# Designing a minibinder for a Streptomyces oxidoreductase

The target is an SgcJ/EcaC family oxidoreductase from Streptomyces antibioticus.

Target sequence: MNIDTADIKAIEAIVATAERTQRAKDAEGFLALFHPDALWTTAHGKVLIGFDAIAEFTRTVLPAANWDGDVTYEAIHIEFLRPDVAAVKIRQIYHATEGDSEGSPLYVMTKQADGTWLLHAGQNTEVRV

Starting minibinder: SARRARIRRIAERLVELAMEYYGDPDPGDEAIEEFLDEYGPEIYPSVSEELMAEVYEEAMKVYRERQ

A model of the two together, with the target as the first chain:
């Protein structure tokens, strides 16, 4: 399988945009990353099937979230399952006055016919000490 | 105490968010409880389950006081 450097850069840009929009609590900017048929599960087990469910949840939670603007997302591994399907392991840290929270999600991203990549699935897990 | 003040602040904020979510300052006890169960842990991801249970109890008191 030939791995395209442009695809790696596109995937890294999605992770960077997810970080930036979460940090800014920018619901519409975050939602723009999603495939319409995406499957999403939060670190707390909330299951969201399809864009409408993800959008309602994100528009309610993200603007109201209590973190102080320090959010880091690190793509720790990118694995191409097919030329147009990537599995990405992420480490997320959210800093808040109430304490830090860490997530360890798996993101699945898919490349569309026009060459753009979208978040197609996400399964998060809360990291506990 | 600082702990009770923290619980009260979070509870007040969640009640206000619930009223905004429903577009109704009096959506009813069950509606408030549903909002808290659905969104509370996600809005406050760092708050422990034990502390959140106390927050929910306080939130219902806050809501009822404001009716």
């Amino acid at each position: 399988m030939n791995i395209d450097t442009a695809d790696i850069k596109a995937i890294e840009a999605i992770v960077a945009t997810a970080e930036r929009t979460q940090r800014a609590k920018d619901a519409e900017g975050f939602l723009a990353l999603f495939h319409p048929d995406a499957l999403w599960t939060t670190a707390h087990g909330k299951v969201l099937i399809g864009f409408d469910a993800i959008a309602e949840f994100t528009r309610t939670v993200l603007p109201a979230a209590n973190w102080d603007g320090d959010v880091t997302y690190e793509a720790i591994h990118i694995e191409f399952l097919r030329p147009d399907v990537a599995a990405v392991k992420i480490r997320q840290i959210y800093h808040a006055t109430e304490g830090d929270s860490e997530g360890s999600p798996l993101y699945v991203m898919t490349k569309q016919a026009d060459g753009t990549w979208l978040l197609h699935a996400g399964q998060n897990t809360e990291v506990r000490v | 105490s600082a702990r009770r003040a923290r619980i009260r602040r979070i509870a007040e904020r969640l009640v206000e968010l619930a009223m905004e979510y429903y577009g109704d300052p009096d959506p009813g006890d069950e509606a408030i409880e549903e909002f808290l169960d659905e969104y509370g842990p996600e809005i406050y991801p760092s708050v422990s389950e034990e502390l959140m249970a106390e927050v929910y109890e306080e939130a219902m008191k806050v809501y009822r006081e404001r009716q």

Every structure and binding outcome described here is a computational prediction, not a measurement.

## The binder's loop and its first two helices

The first round changes the binder's loop with Y44L/P45F. Y44 rests against the target's N66, and P45 against its W67. The variant is a poorer predicted binder than the starting design, which remains the template, the design each round builds on and is compared with. No reliable bound arrangement emerges, so there are no new contacts to read, and either change could be responsible.

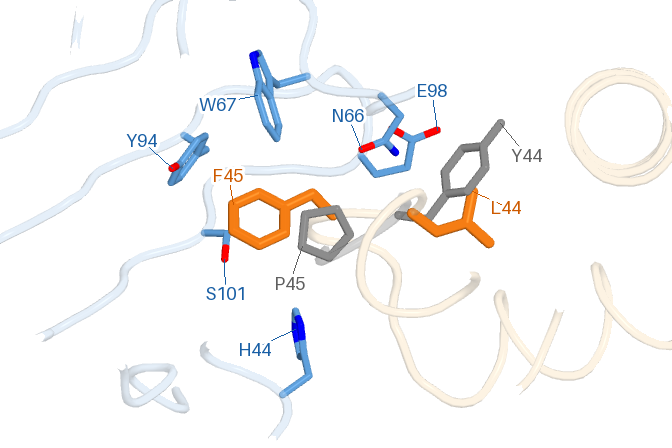
Y44L/P45F near the target's N66 and W67, with old side chains in gray, new ones in orange and target residues in blue. In every panel, a dashed line is a polar contact in that particular model; the discussion ignores those that don't recur across predictions.

E38Y/Y39H alters the binder's second helix, where E38 forms a salt bridge with the target's K46 and Y39 lies against its F57, T60 and V61. Predicted binding is about the same, and the template stays. H39 keeps the tyrosine's partners, while Y38 trades the salt bridge for contact with the target's K46 and F57. Gains and losses may simply cancel.

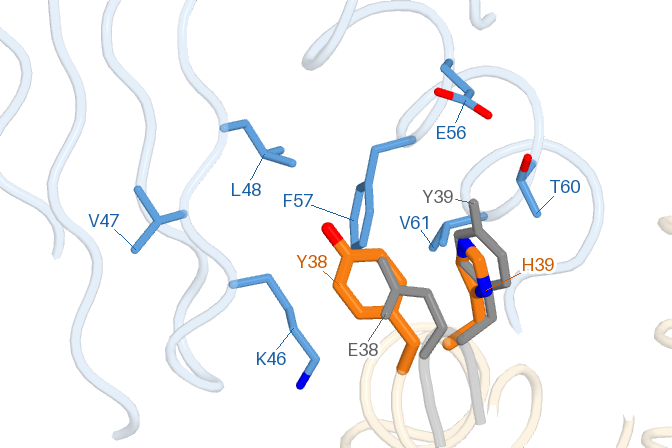
E38Y/Y39H with the target's K46, F57, T60 and V61.

In the binder's first helix, L17 touches the target's A64. With L17Y, the design is expected to be a weaker binder. Its placement on the target becomes uncertain, perhaps because an aromatic ring is too bulky for the space leucine fills.

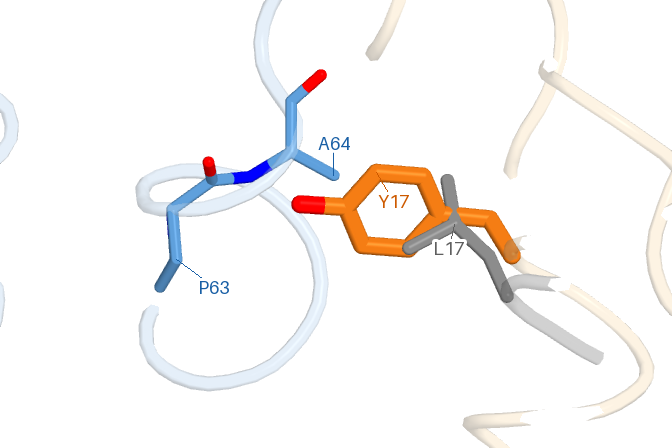
L17Y beside the target's P63 and A64.

Next, E42D shortens an acidic side chain in the second helix. E42 hydrogen-bonds to the target's T42 and also contacts its H44, F57 and V61. The change is predicted to boost binding and joins the template. D42 keeps those contacts and adds a hydrogen bond to the target's H44. The shorter side chain may hold its carboxylate at a more comfortable distance from these polar partners.

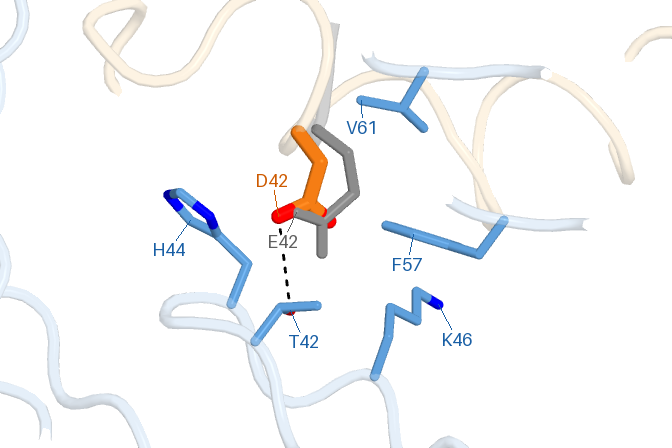
E42D among the target's T42, H44, K46, F57 and V61.

R13K swaps one positive residue for another in the first helix, where R13 donates a hydrogen bond to the backbone of the target's A64. Predicted binding holds roughly level, and the template keeps arginine. K13 makes no lasting contact with the target, which suggests that this hydrogen bond is dispensable.

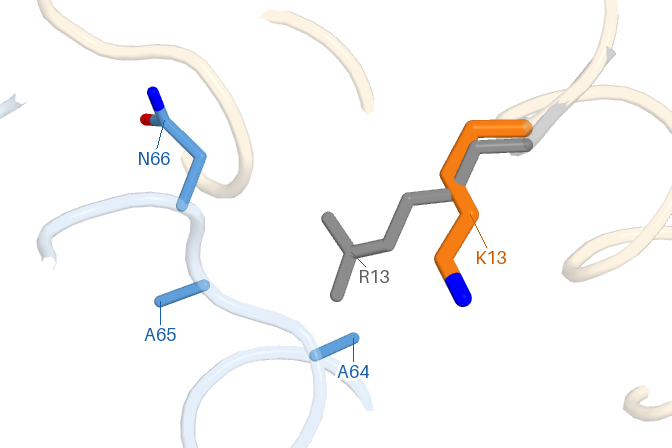
R13K near the target's A64, A65 and N66.

Back in the loop, P45I replaces the proline that leans on the target's W67. The variant is expected to bind about as well as the template and is not adopted. I45 reaches the target's Y94 and S101 as well as W67, so touching more of the surface brings no evident benefit here.

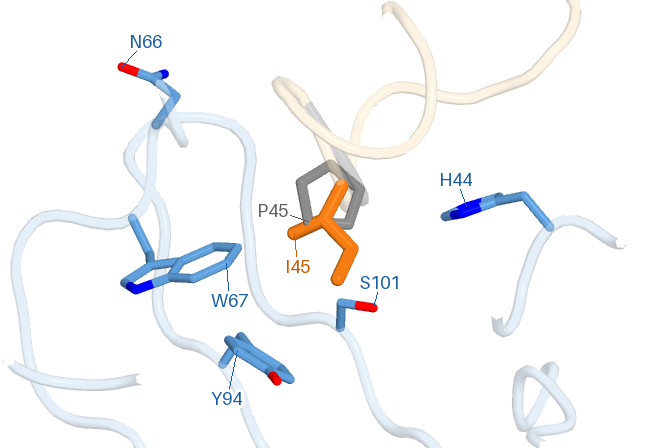
P45I with the target's W67, Y94 and S101.

## Around the target's H44, K46 and A64

D42E/E49Q restores glutamate at binder position 42 and removes a charge from the third helix. D42 hydrogen-bonds to the target's T42 and H44, whereas E49 has no steady partner on the target. The pair is predicted to diminish binding. Q49 just grazes the target's R128, and E42 keeps both hydrogen bonds, so the contacts do not explain the decline. The result fits a preference for the shorter acid, for reasons beyond the H44 bond, although E49Q may contribute.

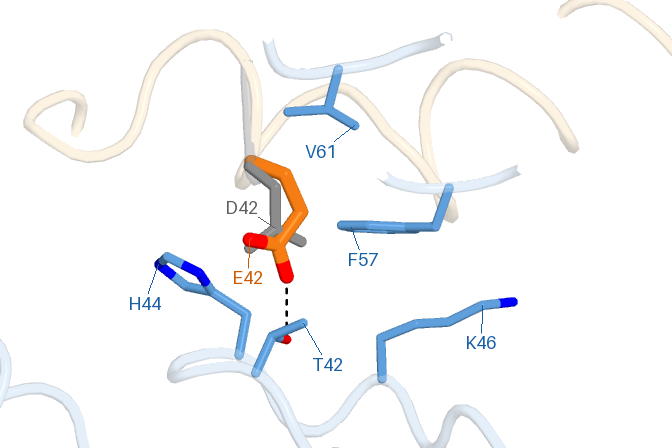
D42E with the target's T42, H44, F57 and V61.

R13S/L17I changes two first-helix residues that meet the target's A64, R13 by a hydrogen bond and L17 by nonpolar contact. The result is a poorer predicted binder. I17 still touches A64, but S13 has no stable contact, and the binder's Y21 loses a hydrogen bond that it makes to the target's E56 in the template. Both new residues favor helices less than the old ones, which might unsettle this stretch.

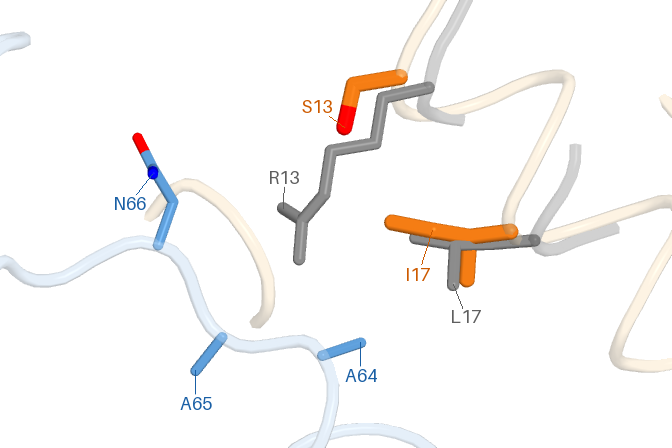
R13S/L17I near the target's A64, A65 and N66.

P41D puts an acid in the second helix, in place of a proline that touches the target's H44. This design is expected to be a stronger binder and becomes the template. D41 retains the H44 contact and forms a salt bridge with the target's K46. The binder's D42 now pairs with that lysine too, while its E38 switches from a salt bridge to a backbone hydrogen bond. Gathering negative charge around the lysine is the likely advantage.

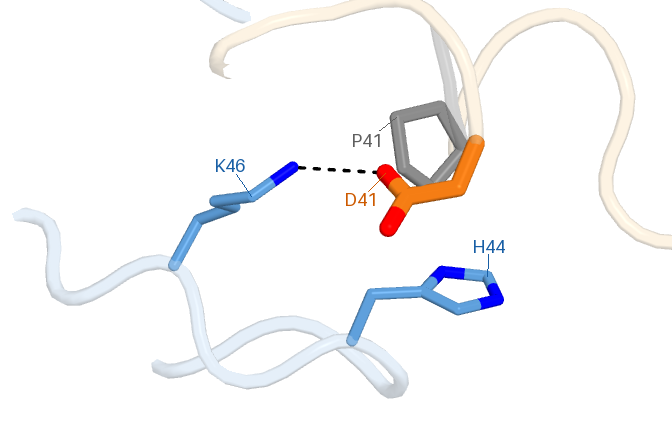
P41D beside the target's H44 and K46.

R13I places a branched, nonpolar residue where arginine bonds to the backbone of the target's A64. It is predicted to diminish binding sharply. I13 finds no steady partner. Elsewhere, the binder's F35 meets the target's T60, and its P45 loses touch with the target's S101. Lysine gave up the same hydrogen bond without penalty, so what matters here may be a long, positive, helix-friendly side chain.

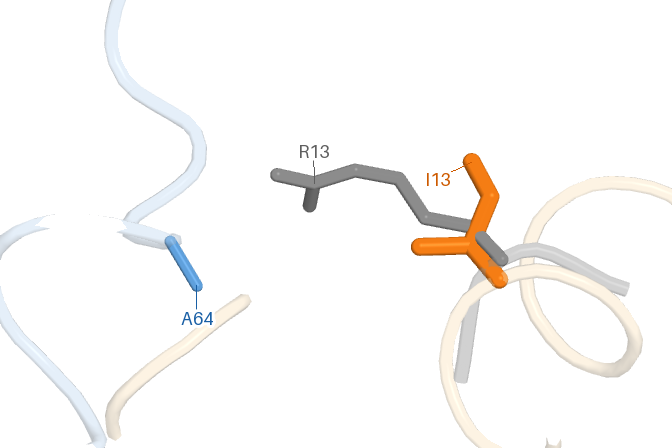
R13I near the target's A64.

D42N/P45T alters both the second helix and the loop. D42 bonds to the target's T42, H44 and K46, while P45 contacts its W67 and S101. The variant is a much poorer predicted binder. Neutral N42 keeps the T42 hydrogen bond but loses the H44 bond and the K46 salt bridge. T45 leaves W67, touching the target's H44 and hydrogen-bonding to its S101. Either the lost charge or the lost nonpolar contact could be costly.

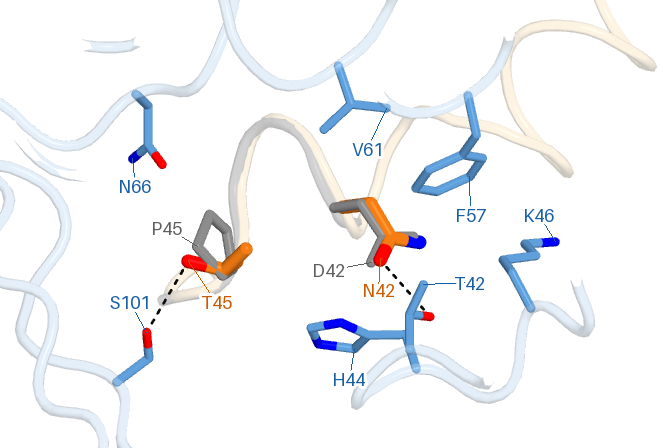
D42N/P45T with the target's T42, H44, K46 and S101.

L17A/I43A trims two hydrophobic binder residues. L17 touches the target's A64, while I43 contacts its V61 and A64 and makes a backbone-to-backbone hydrogen bond with its N66. The design is expected to be a far weaker binder. It shifts on the target: A17 only brushes T60 and A64, and A43 sits against A64 and A65, having lost V61 and the N66 bond. The larger side chains probably help seat the binder, though their separate roles are unresolved.

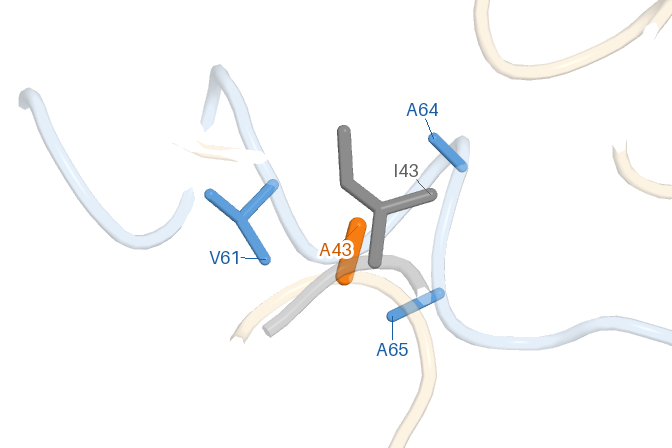
I43A with the target's V61, A64 and A65.

## From the target's W67 and Y94 to its F57 helix

P45L/S46T changes neighboring loop residues. P45 touches the target's W67 and S101, and S46 its G99. Together they make a better predicted binder, and both enter the template. L45 adds contact with the target's Y94 and a backbone hydrogen bond to its N66, using an amide hydrogen that proline lacks. T46 hydrogen-bonds to N66 and the G99 backbone, and nestles against the target's Y94, A96, D100 and S101. The binder's D42 loses its bond to the target's T42, but a closer-fitting loop seems to outweigh that. Neither change can be credited alone.

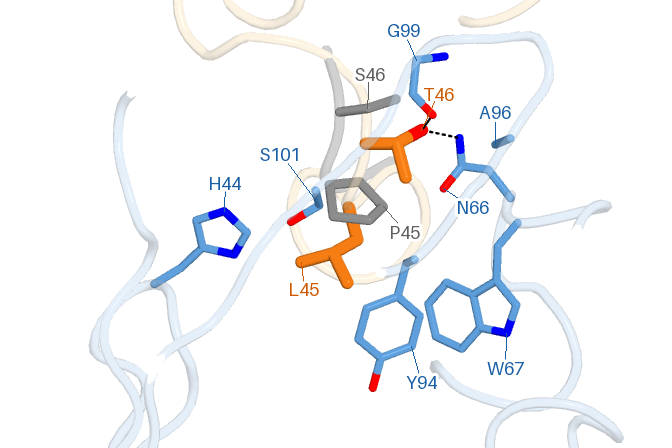
P45L/S46T among the target's N66, W67, Y94, A96, G99 and S101.

One position along, V47L enlarges the binder residue resting on the target's E98. This is predicted to diminish binding. L47 still touches E98, but the binder's T46 loses contact with the target's Y94. The longer side chain may nudge the loop out of place.

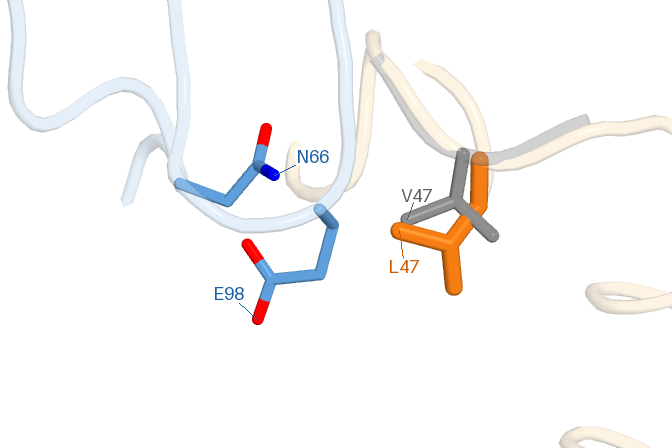
V47L near the target's N66 and E98.

Y39S/D41E returns to the second helix, where Y39 covers the target's F57, T60 and V61, and D41 meets its H44 and K46. The outcome is a far poorer predicted binder, with no dependable bound position. Serine cannot cover a surface as tyrosine or histidine can, which is a plausible cause, but the longer acid at position 41 may also fit badly.

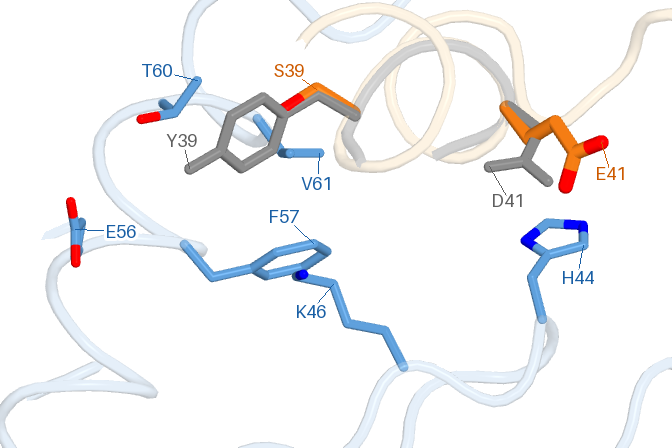
Y39S/D41E with the target's H44, K46, F57, T60 and V61.

D41A/T46N replaces the binder aspartate paired with the target's K46, along with the threonine that bonds to its N66 and G99. The variant is expected to be a much weaker binder. A41 stays against the target's H44 and gains a backbone hydrogen bond there, but neither it nor the binder's D42 forms a salt bridge with K46. N46 bonds to the backbone of the target's E98, G99 and D100, while leaving N66, Y94, A96 and S101. The new bonds apparently cannot make up for the lost charge pairing and packing.

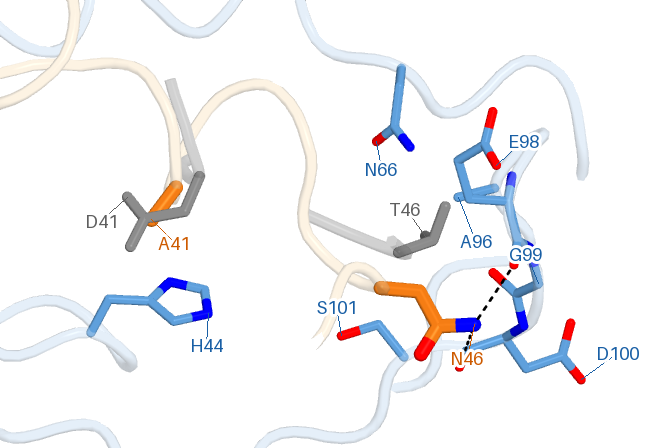
D41A/T46N with the target's H44, N66, E98, G99 and D100.

L17F exchanges the first-helix leucine beside the target's A64 for a ring. The change is predicted to diminish binding severely. As with tyrosine, the binder has no well-defined placement. Since phenylalanine lacks tyrosine's hydroxyl, the bulk they share is the likelier problem.

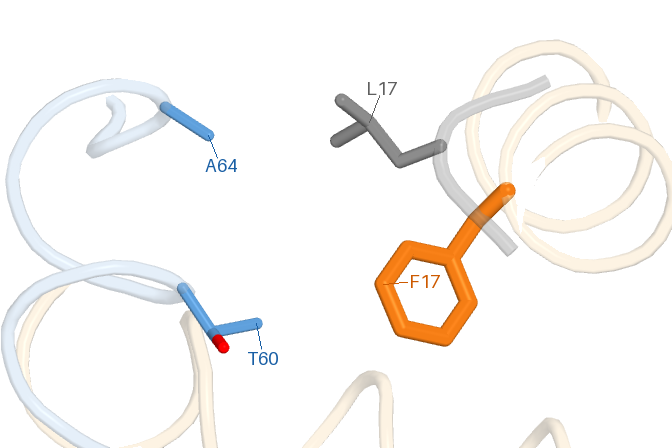
L17F overlaid on the template's pose, near the target's T60 and A64.

L45W enlarges the loop residue that contacts the target's W67, Y94 and S101 and bonds through its backbone to N66. The design is a poorer predicted binder. W45 keeps these partners, now hydrogen-bonding to S101, and also reaches the target's A43 and H44. The binder's D42 regains its bond to the target's T42, while its E38 loses the backbone bond to the target's K46. The contacts offer no clear explanation, though tryptophan may crowd the site.

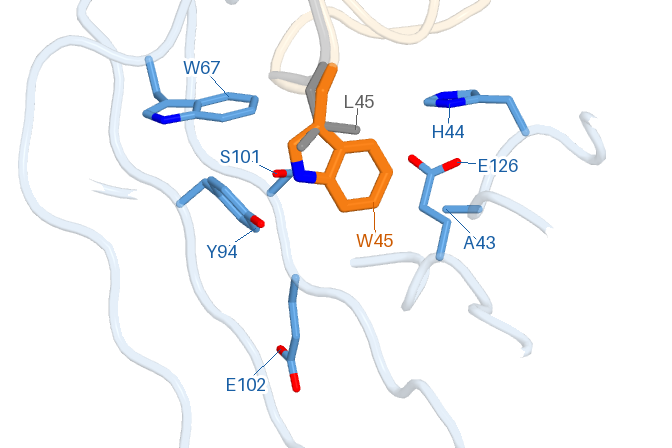
L45W among the target's A43, H44, W67, Y94 and S101.

## The whole interface

The best design carries P41D/E42D/P45L/S46T. It has a confidently modelled interface and is expected to be a far stronger binder than the starting design.

Final minibinder: SARRARIRRIAERLVELAMEYYGDPDPGDEAIEEFLDEYGDDIYLTVSEELMAEVYEEAMKVYRERQ

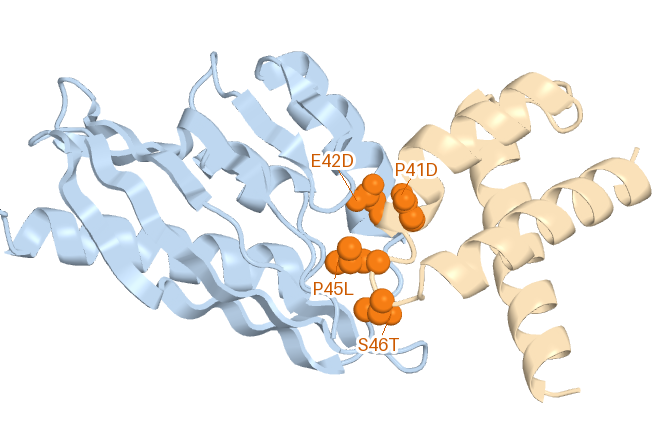
The final complex, with the target in pale blue, the binder in pale orange and side chains that differ from the start as orange spheres.

The predictions favor short acidic side chains at binder positions 41 and 42, facing the target's H44 and K46. Beside them, they favor covering the target's helix from F57 to A64 with a ring at position 39, isoleucine at 43 and leucine at 17. In the loop, the preferred combination is leucine at 45 against the target's W67 and Y94, threonine at 46 bridging its N66 and G99, and compact valine at 47 beside its E98. Position 13 does best with arginine or lysine.

The predictions argue against aromatic rings at binder position 17, isoleucine at 13, tryptophan at 45 and leucine at 47. With less certainty, because these changes came in pairs, they also discourage removing the charge at 41 or 42 and shrinking 17, 39 or 43 to alanine or serine. Overall, they favor acids placed close to the target's lysine and nonpolar side chains sized to the space available.